# Designing a minibinder for a Rhodocyclales zinc/iron-chelating domain-containing protein

Our target is a zinc/iron-chelating domain-containing protein from Rhodocyclales.

Here is its sequence: MNKQKLRRTPPQELAVAAAGYQREAVIPHCPTCAAPCCKLDKLVLELEWAQLKGLWQLEESRKAFDKRLATGRGPIEIRPANGLYYAHSKPCPAFDAACGCTVYTTPLKPVGCSDFPVYENEGEIMADLRCEAVDLEALKAALTRDLGPDTRIKQSADRDFPFLVTLSVQR

And here is our starting minibinder: MKKKIKSVSVKIFKTKSGSFQALLNGKDSVFIQGSNLEAVISVIIAEILDDLAKKGLKYSASYKIKNIRKSKSIQLEITLTPIK

The two are predicted to dock like this:
């Protein structure tokens, strides 16, 4: 028996598996979550103009909107920085109390929402335990189901960010 | 109220994709995901200054990036200086 057959799972496969767990376990929980992150009291979303325009249903030009922000006449929950926009402190317009995220399957979904609470990083899975929908045993079971029965998972906690759990995934 | 220079430490977790997650110390940490470190830092500072302003306290800020760790986190030290 060759003990060297185990290899690190390709990052792209891990990213797909993480997205699958979010779609199957996390997103369906959001309508009943006790502390939804989409209320943006603990999360700041990075948005490109197209996403901001779509989510906030803006009918003005970018230039006109930026002028409103600069003169204190824009939405207080939007901070411009380096050509991007950061939404904070008020609920995301795409969050619905009955359905959760209404843009989850669309291009309007902010990229940063893919990195919370479960995501691929440098060939490992990161799981953020501050999201109440994260169940590490269920996550490990989902990874084994998606990546094959020979999947081996080792868990460690991040020293600097103790709520971040790292899963090393080998096949 | 006596006005003094304050220090705030922030740890920024860097992902392989170039995205950053910024966490302030303690239980009041806020996730800030971004594609540009300078933008993430500016948003962190703005959040801190706005929270102080809600309490009637006006500060300016400067920062240093220290102890950059390629695999885990970036240490950010923010110096808050009172404004009259």
């Amino acid at each position: 028996m060759n003990k060297q057959k185990l290899r690190r799972t390709p990052p792209q496969e891990l990213a797909v598996a993480a997205a699958g767990y979010q779609r199957e376990a996390v997103i369906p929980h959001c309508p009943t979550c006790a502390a939804p992150c989409c209320k943006l009291d603990k999360l700041v979303l990075e948005l490109e103009w197209a996403q901001l325009k779509g989510l906030w249903q803006l009918e003005e030009s970018r230039k006109a909107f930026d002028k409103r922000l600069a003169t204190g006449r824009g939405p207080i929950e939007i901070r411009p920085a380096n050509g991007l926009y950061y939404a904070h402190s008020k609920p995301c317009p795409a969050f619905d109390a009955a359905c959760g995220c209404t843009v989850y399957t669309t291009p309007l979904k902010p990229v940063g929402c893919s990195d919370f609470p479960v995501y691929e990083n440098e060939g490992e899975i990161m799981a953020d335990l501050r999201c109440e929908a994260v169940d590490l045993e269920a996550l490990k079971a989902a990874l084994t189901r998606d990546l094959g029965p020979d999947t081996r998972i080792k868990q460690s906690a991040d020293r600097d960010f103790p709520f971040l759990v790292t899963l090393s995934v080998q096949r | 109220m006596k006005k003094k220079i304050k220090s705030v430490s922030v740890k920024i977790f860097k992902t392989k994709s170039g995205s950053f997650q910024a966490l302030l110390n303690g239980k009041d940490s806020v996730f800030i995901q971004g594609s540009n470190l300078e933008a993430v830092i500016s948003v962190i500072i703005a959040e801190i200054l706005d929270d102080l302003a809600k309490k009637g306290l006006k500060y300016s800020a400067s920062y240093k990036i220290k102890n950059i760790r390629k695999s885990k986190s970036i240490q950010l030290e923010i110096t808050l200086t009172p404004i009259k």

Every structure and binding outcome I describe is a computer prediction rather than a measurement.

## 1. K11Q, L23V and A39N

If we introduce K11Q, L23V and A39N into the binder, predicted binding stays about the same. On the first helix, N39 adds hydrogen bonds to target A81, N82 and Y86. In the strands, Q11 gives up a salt bridge to target D160, and V23 loses target F161. Gains and losses may cancel. The starting sequence remains our working design.

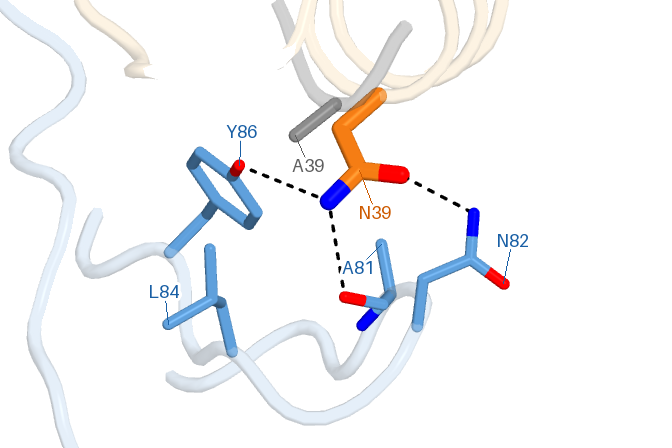
A39N, with the old side chain in gray, the new one in orange, and target A81, N82, L84 and Y86 in blue. Throughout, dashed lines are the polar contacts of just the one model drawn; the discussion ignores those that don't recur across predictions.

## 2. L23Y and A39G

For L23Y with A39G, the predicted binding outlook is positive. On the second strand, Y23 keeps leucine's contacts with target F161 and F163, reaches L164 and hydrogen-bonds to Y119. Binder G39 only grazes the surface where alanine sat. The binder also shifts, moving its F13 from target F161 to Y119. I suspect tyrosine suits this aromatic patch, though I cannot separate the two changes. We carry both forward.

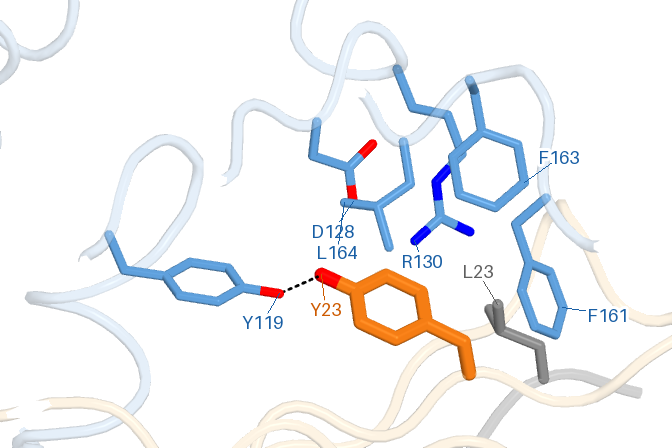
L23Y among target Y119, F161, F163 and L164.

## 3. F31L

Note that the F31L mutant is predicted to bind more tightly than the working design. This third-strand position keeps its backbone hydrogen bonds to target K42 and V44 and still rests against L43 and F116, but leaves R130. Binder V30 and S35 gain contacts with target K42 and V111, respectively. Perhaps leucine lets the strand settle more comfortably. We keep F31L.

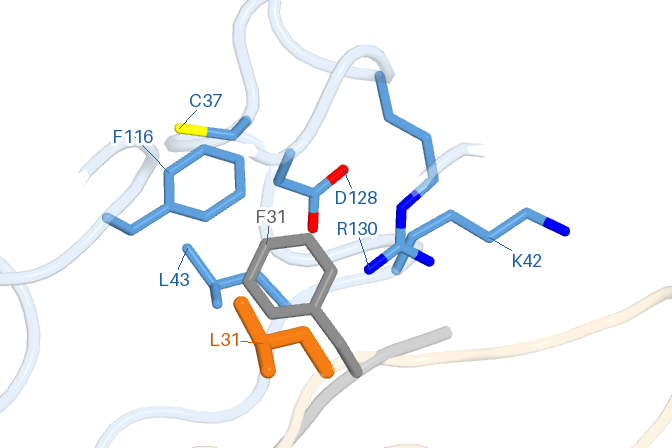
F31L beside target K42, L43, F116 and R130.

## 4. K11E, K16M and Y23F

My expectation is that K11E, K16M and Y23F together weaken binding greatly. Binder K11 forms salt bridges with target D158 and D160, whereas E11, which shares their charge, finds no stable partner. F23 lacks the hydroxyl that bonds to target Y119, and loop residue M16 loses the backbone bonds to target E120. Any of these could matter, and we keep none of the changes.

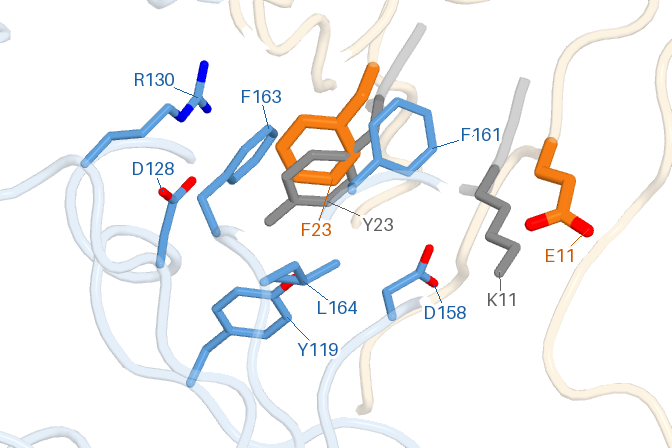
Y23F and K11E with target Y119, D158, F161, F163 and L164.

## 5. Y23Q and A46L

With Y23Q and A46L, the modelled interaction suffers badly. On the helix, L46 touches target R79 just as alanine does. Q23 still meets target F161 and F163, but loses L164 and the hydrogen bond to Y119, while binder F13 slips from target Y119 back to F161. That makes position 23 my main suspect, although it is not tested alone. We discard the pair.

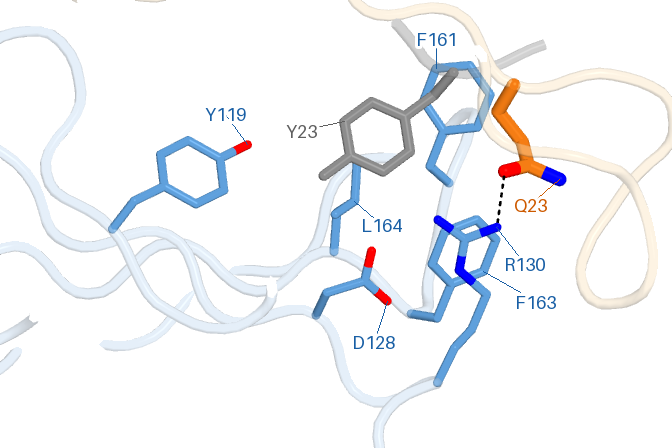
Y23Q facing target Y119, F161, F163 and L164.

## 6. L31I and G39N

If we make L31I and G39N, binding is expected to hold roughly steady. I31 preserves leucine's backbone bonds and its packing against target L43 and F116, as you might expect of a similar hydrophobic side chain. N39 adds a hydrogen bond to target N82, but binder N36 loses one to target E46. The working design stays as it is.

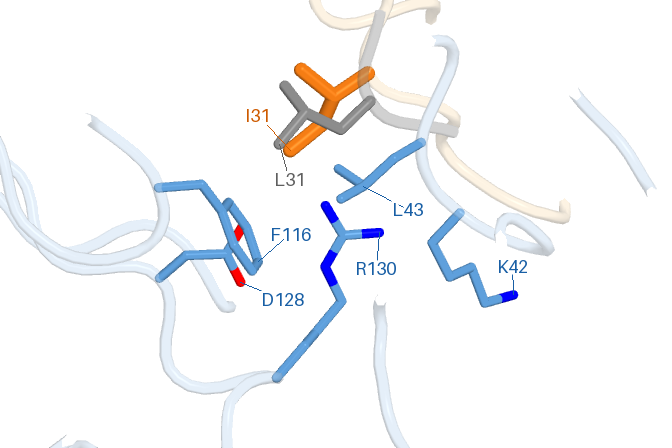
L31I next to target K42, L43 and F116.

## 7. K16S

The computed outlook for K16S is neutral. In this binder loop, lysine lies against target Q12, A15 and E120 and bonds to E120 through its backbone. Serine gives up the packing but holds E120 through both backbone and side chain. The long side chain therefore seems dispensable, but with nothing gained overall, we retain K16.

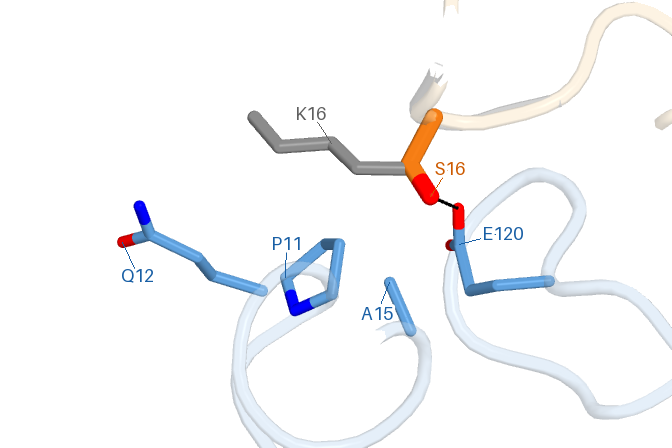
K16S near target P11, Q12, A15 and E120.

## 8. T15R

The T15R mutant is predicted to bind far less tightly than the working design. On the first strand, threonine hydrogen-bonds to target D115 and nestles against Y119. Arginine makes a salt bridge with D115, which sounds attractive, yet binder F13 loses target Y119, N121 and M126. My reading is that accommodating the long side chain displaces the strand. T15 stays.

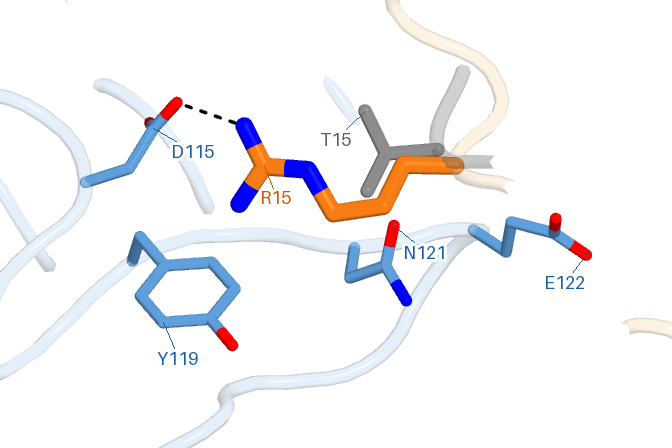
T15R with target D115, Y119 and N121, the old binder superimposed on the new pose.

## 9. K11N, T15V and V40A

I expect K11N, T15V and V40A to weaken binding sharply. V15 is about threonine's size but has no hydroxyl to offer target D115. N11 loses the salt bridges to target D158 and D160, and helix position 40 loses its backbone bond to target Y86. Binder F13 also leaves target Y119. The damage may well be shared, and we drop all three changes.

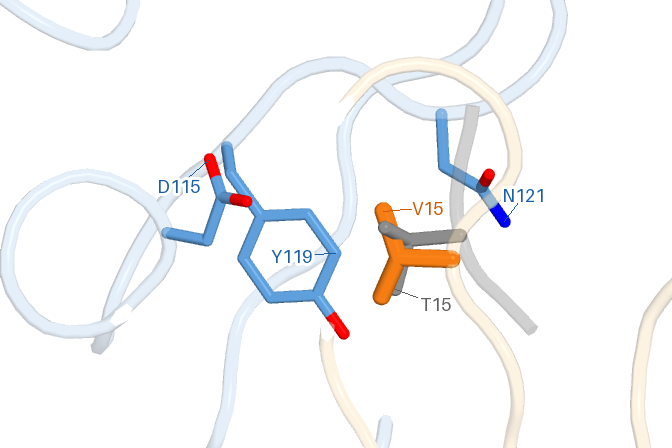
T15V with target D115, Y119 and N121, the old binder overlaid on the new pose.

## 10. F13L, K14L and S17Y

With F13L, K14L and S17Y, the predicted interaction suffers heavily. Binder F13 sits against target Y119, N121, M126 and L164, a surface that leucine only brushes. L14 loses the backbone bond to target N121, and Y17 trades serine's hydrogen bond to target D115 for one to E120. Together they appear to loosen the first strand and its loop, so we leave them behind.

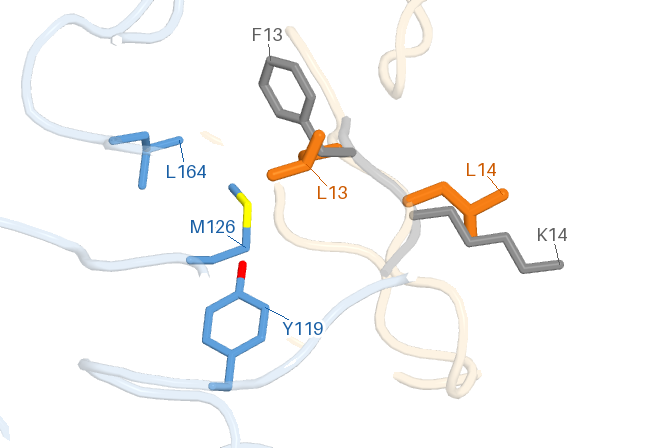
F13L and K14L with target Y119, M126 and L164, the old binder aligned to the new pose.

## 11. N25A and L31D

If we introduce N25A and L31D, predicted binding weakens. D31 keeps the backbone pairing and gains a salt bridge to target R130, but it loses F116 and brings its negative charge close to D128. In a binder loop, A25 has almost none of asparagine's contact with target F161. The salt bridge apparently cannot cover those costs, and the working design stands.

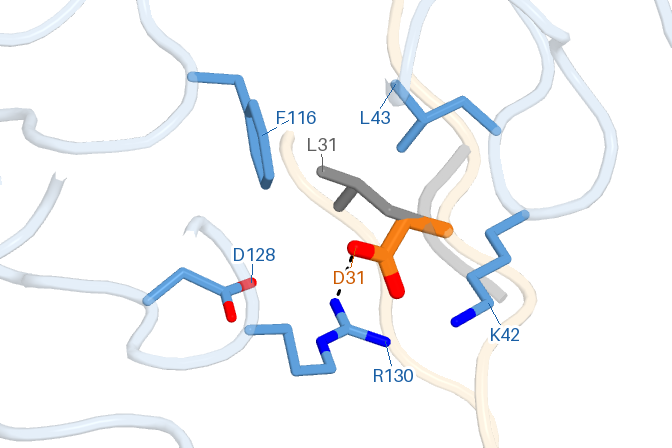
L31D among target L43, F116, D128 and R130.

## 12. L31E, V43Y and K72Y

For L31E, V43Y and K72Y, the computed outlook is strongly negative. E31 keeps leucine's packing and pairs with target R130, but again sits near the like charge of D128. On the helix, Y43 adds contact with target V44, while loop residue Y72 loses lysine's salt bridge to target E124. Binder F13 comes off target Y119 too. I cannot single out a cause, and we adopt nothing.

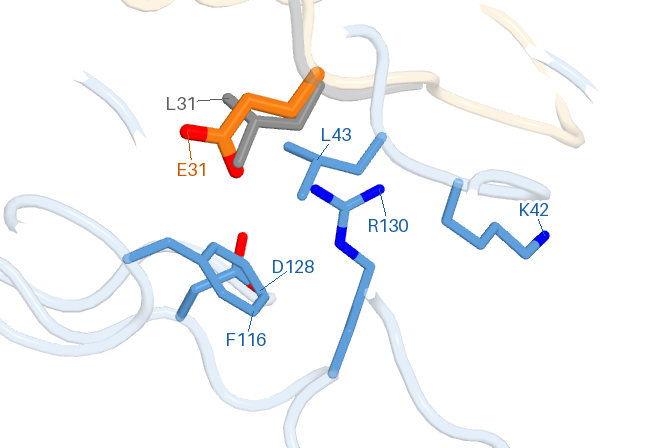
L31E beside target L43, F116, D128 and R130.

## 13. L31M and K72S

The mutant carrying L31M and K72S is modelled as binding less tightly than the working design. M31 has the same partners as leucine. S72 gains a hydrogen bond to target N121 but forfeits the E124 salt bridge, and binder K16 loses part of its hold on target E120. These loop contacts offer a plausible explanation, though methionine may contribute. We retain L31 and K72.

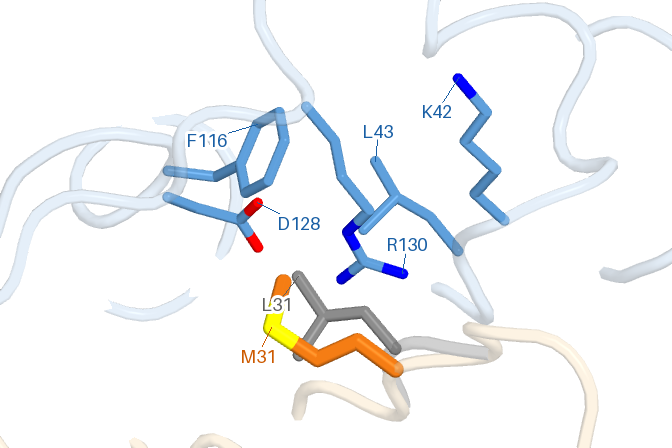
L31M against target K42, L43 and F116.

## 14. F13Y and E47P

My expectation is that F13Y with E47P leaves binding essentially unchanged. Y13 keeps the ring's contacts with target Y119, N121, M126 and L164 and adds a hydrogen bond to D158. P47 replaces a salt bridge to target R79 with simple packing, and proline can strain a helix. The changes may offset each other, or both may matter little. Neither goes forward.

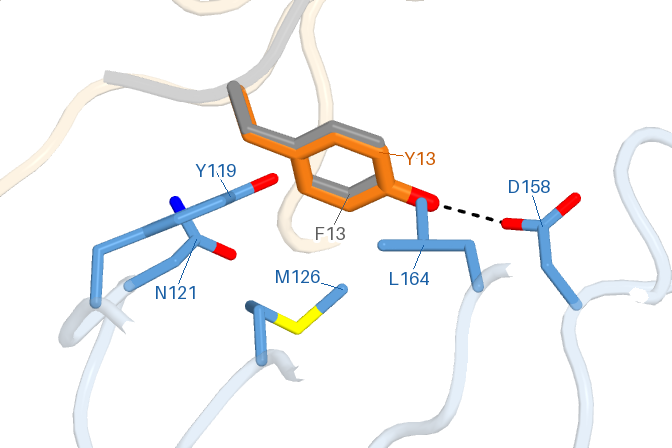
F13Y surrounded by target Y119, N121, M126, D158 and L164.

## 15. L24I, S29A and L31Y

With L24I, S29A and L31Y, the predicted interaction is largely unaffected. Y31 preserves leucine's contacts and hydrogen-bonds to the backbone of target R130. A29 exchanges target R130 and F163 for K42, while binder position 24 remains on the fringe. So a ring can fit at position 31, at least in this company, and size alone probably doesn't explain leucine's advantage over phenylalanine. We stay with the working design.

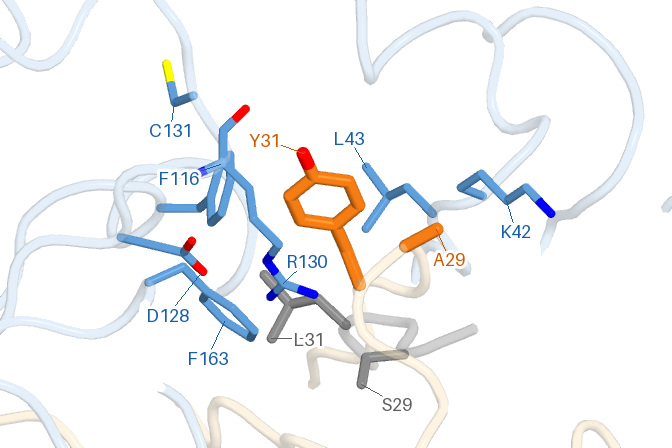
L31Y and S29A with target K42, L43, F116, R130 and F163.

## 16. T15S, S35K and E47K

If we introduce T15S, S35K and E47K, predicted binding improves. S15 keeps the hydrogen bond to target D115 and the contact with Y119. K35 retains its backbone bond to target E46 and its contact with V111, but loses serine's side-chain bond. K47 gives up the salt bridge to target R79. These contacts don't explain the gain, and no single change can take the credit. All three enter the working design.

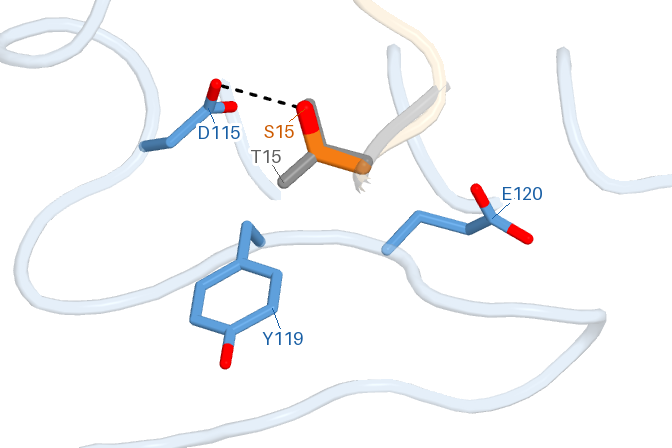
T15S near target D115, Y119 and E120.

## 17. S17K

The predicted outlook for S17K is very poor. In the binder loop, lysine replaces serine's hydrogen bond to target D115 with a salt bridge. Meanwhile binder S15 loses its own bond to D115, and binder F13 leaves target Y119. As with T15R, a long, positive side chain at this aspartate seems to disturb its neighbours. We keep S17.

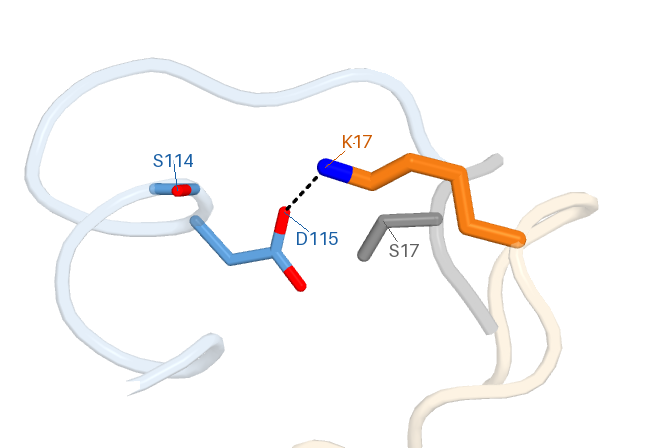
S17K alongside target S114 and D115.

## 18. V30I

I expect V30I to leave binding about where it is. On the binder's third strand, valine and isoleucine both lean against target K42, and the extra carbon finds no new partner. V30 stays.

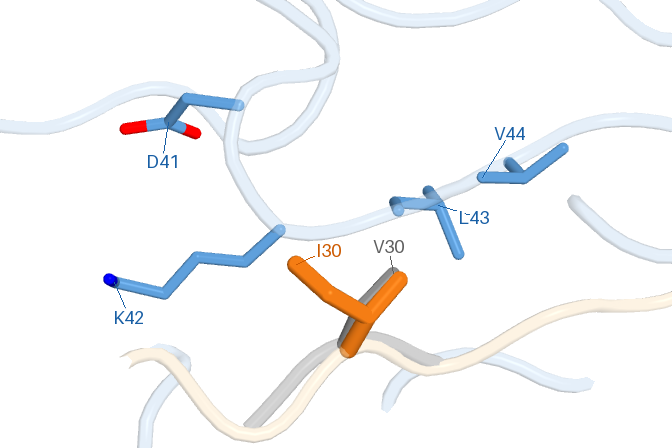
V30I next to target D41, K42, L43 and V44.

## What this target wants

The best design carries T15S, L23Y, F31L, S35K, A39G and E47K. It is predicted to bind far better than the starting design, and its interface is modelled with confidence.

Here is its sequence: MKKKIKSVSVKIFKSKSGSFQAYLNGKDSVLIQGKNLEGVISVIIAKILDDLAKKGLKYSASYKIKNIRKSKSIQLEITLTPIK

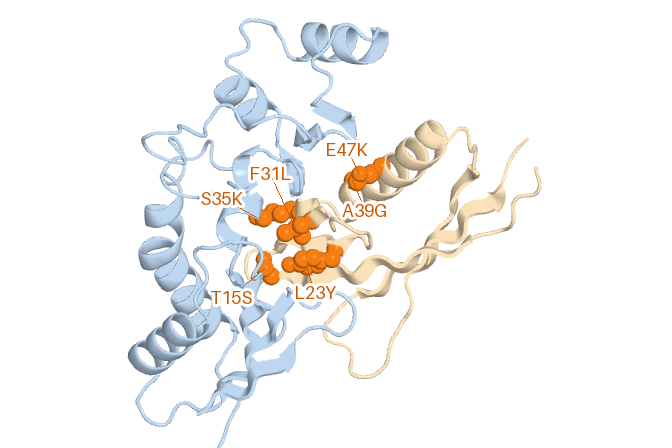
The whole final complex, with the target in pale blue, the binder in pale orange and the side chains that differ from the start as orange spheres.

So what do the predictions favor? Begin with target Y119 and the hydrophobic surface around it. They favor phenylalanine or perhaps tyrosine at binder position 13, and tyrosine at 23, which supplies both packing and a hydrogen bond. Every mutant with a large predicted loss gives up most or all of the contact between position 13 and target Y119.

Near target D115, they favor small hydroxyl side chains at binder positions 15 and 17. The binder's third strand pairs through its backbone with target K42, V44 and E46, and leucine at 31 covers target L43 and F116, with isoleucine and tyrosine tolerated in the combinations tried. Binder K11 and K72 complement target D158, D160 and E124, and seem worth keeping, although neither is changed alone. The helix rests on target R79 and Y86, and can do without a salt bridge from position 47.

The clearest things to avoid are arginine at 15 and lysine at 17. With less certainty, avoid acids at 11 and 31, and keep the ring at 13 and the tyrosine at 23 intact. In these predictions, a new salt bridge is a poor trade when it disturbs the packing around it.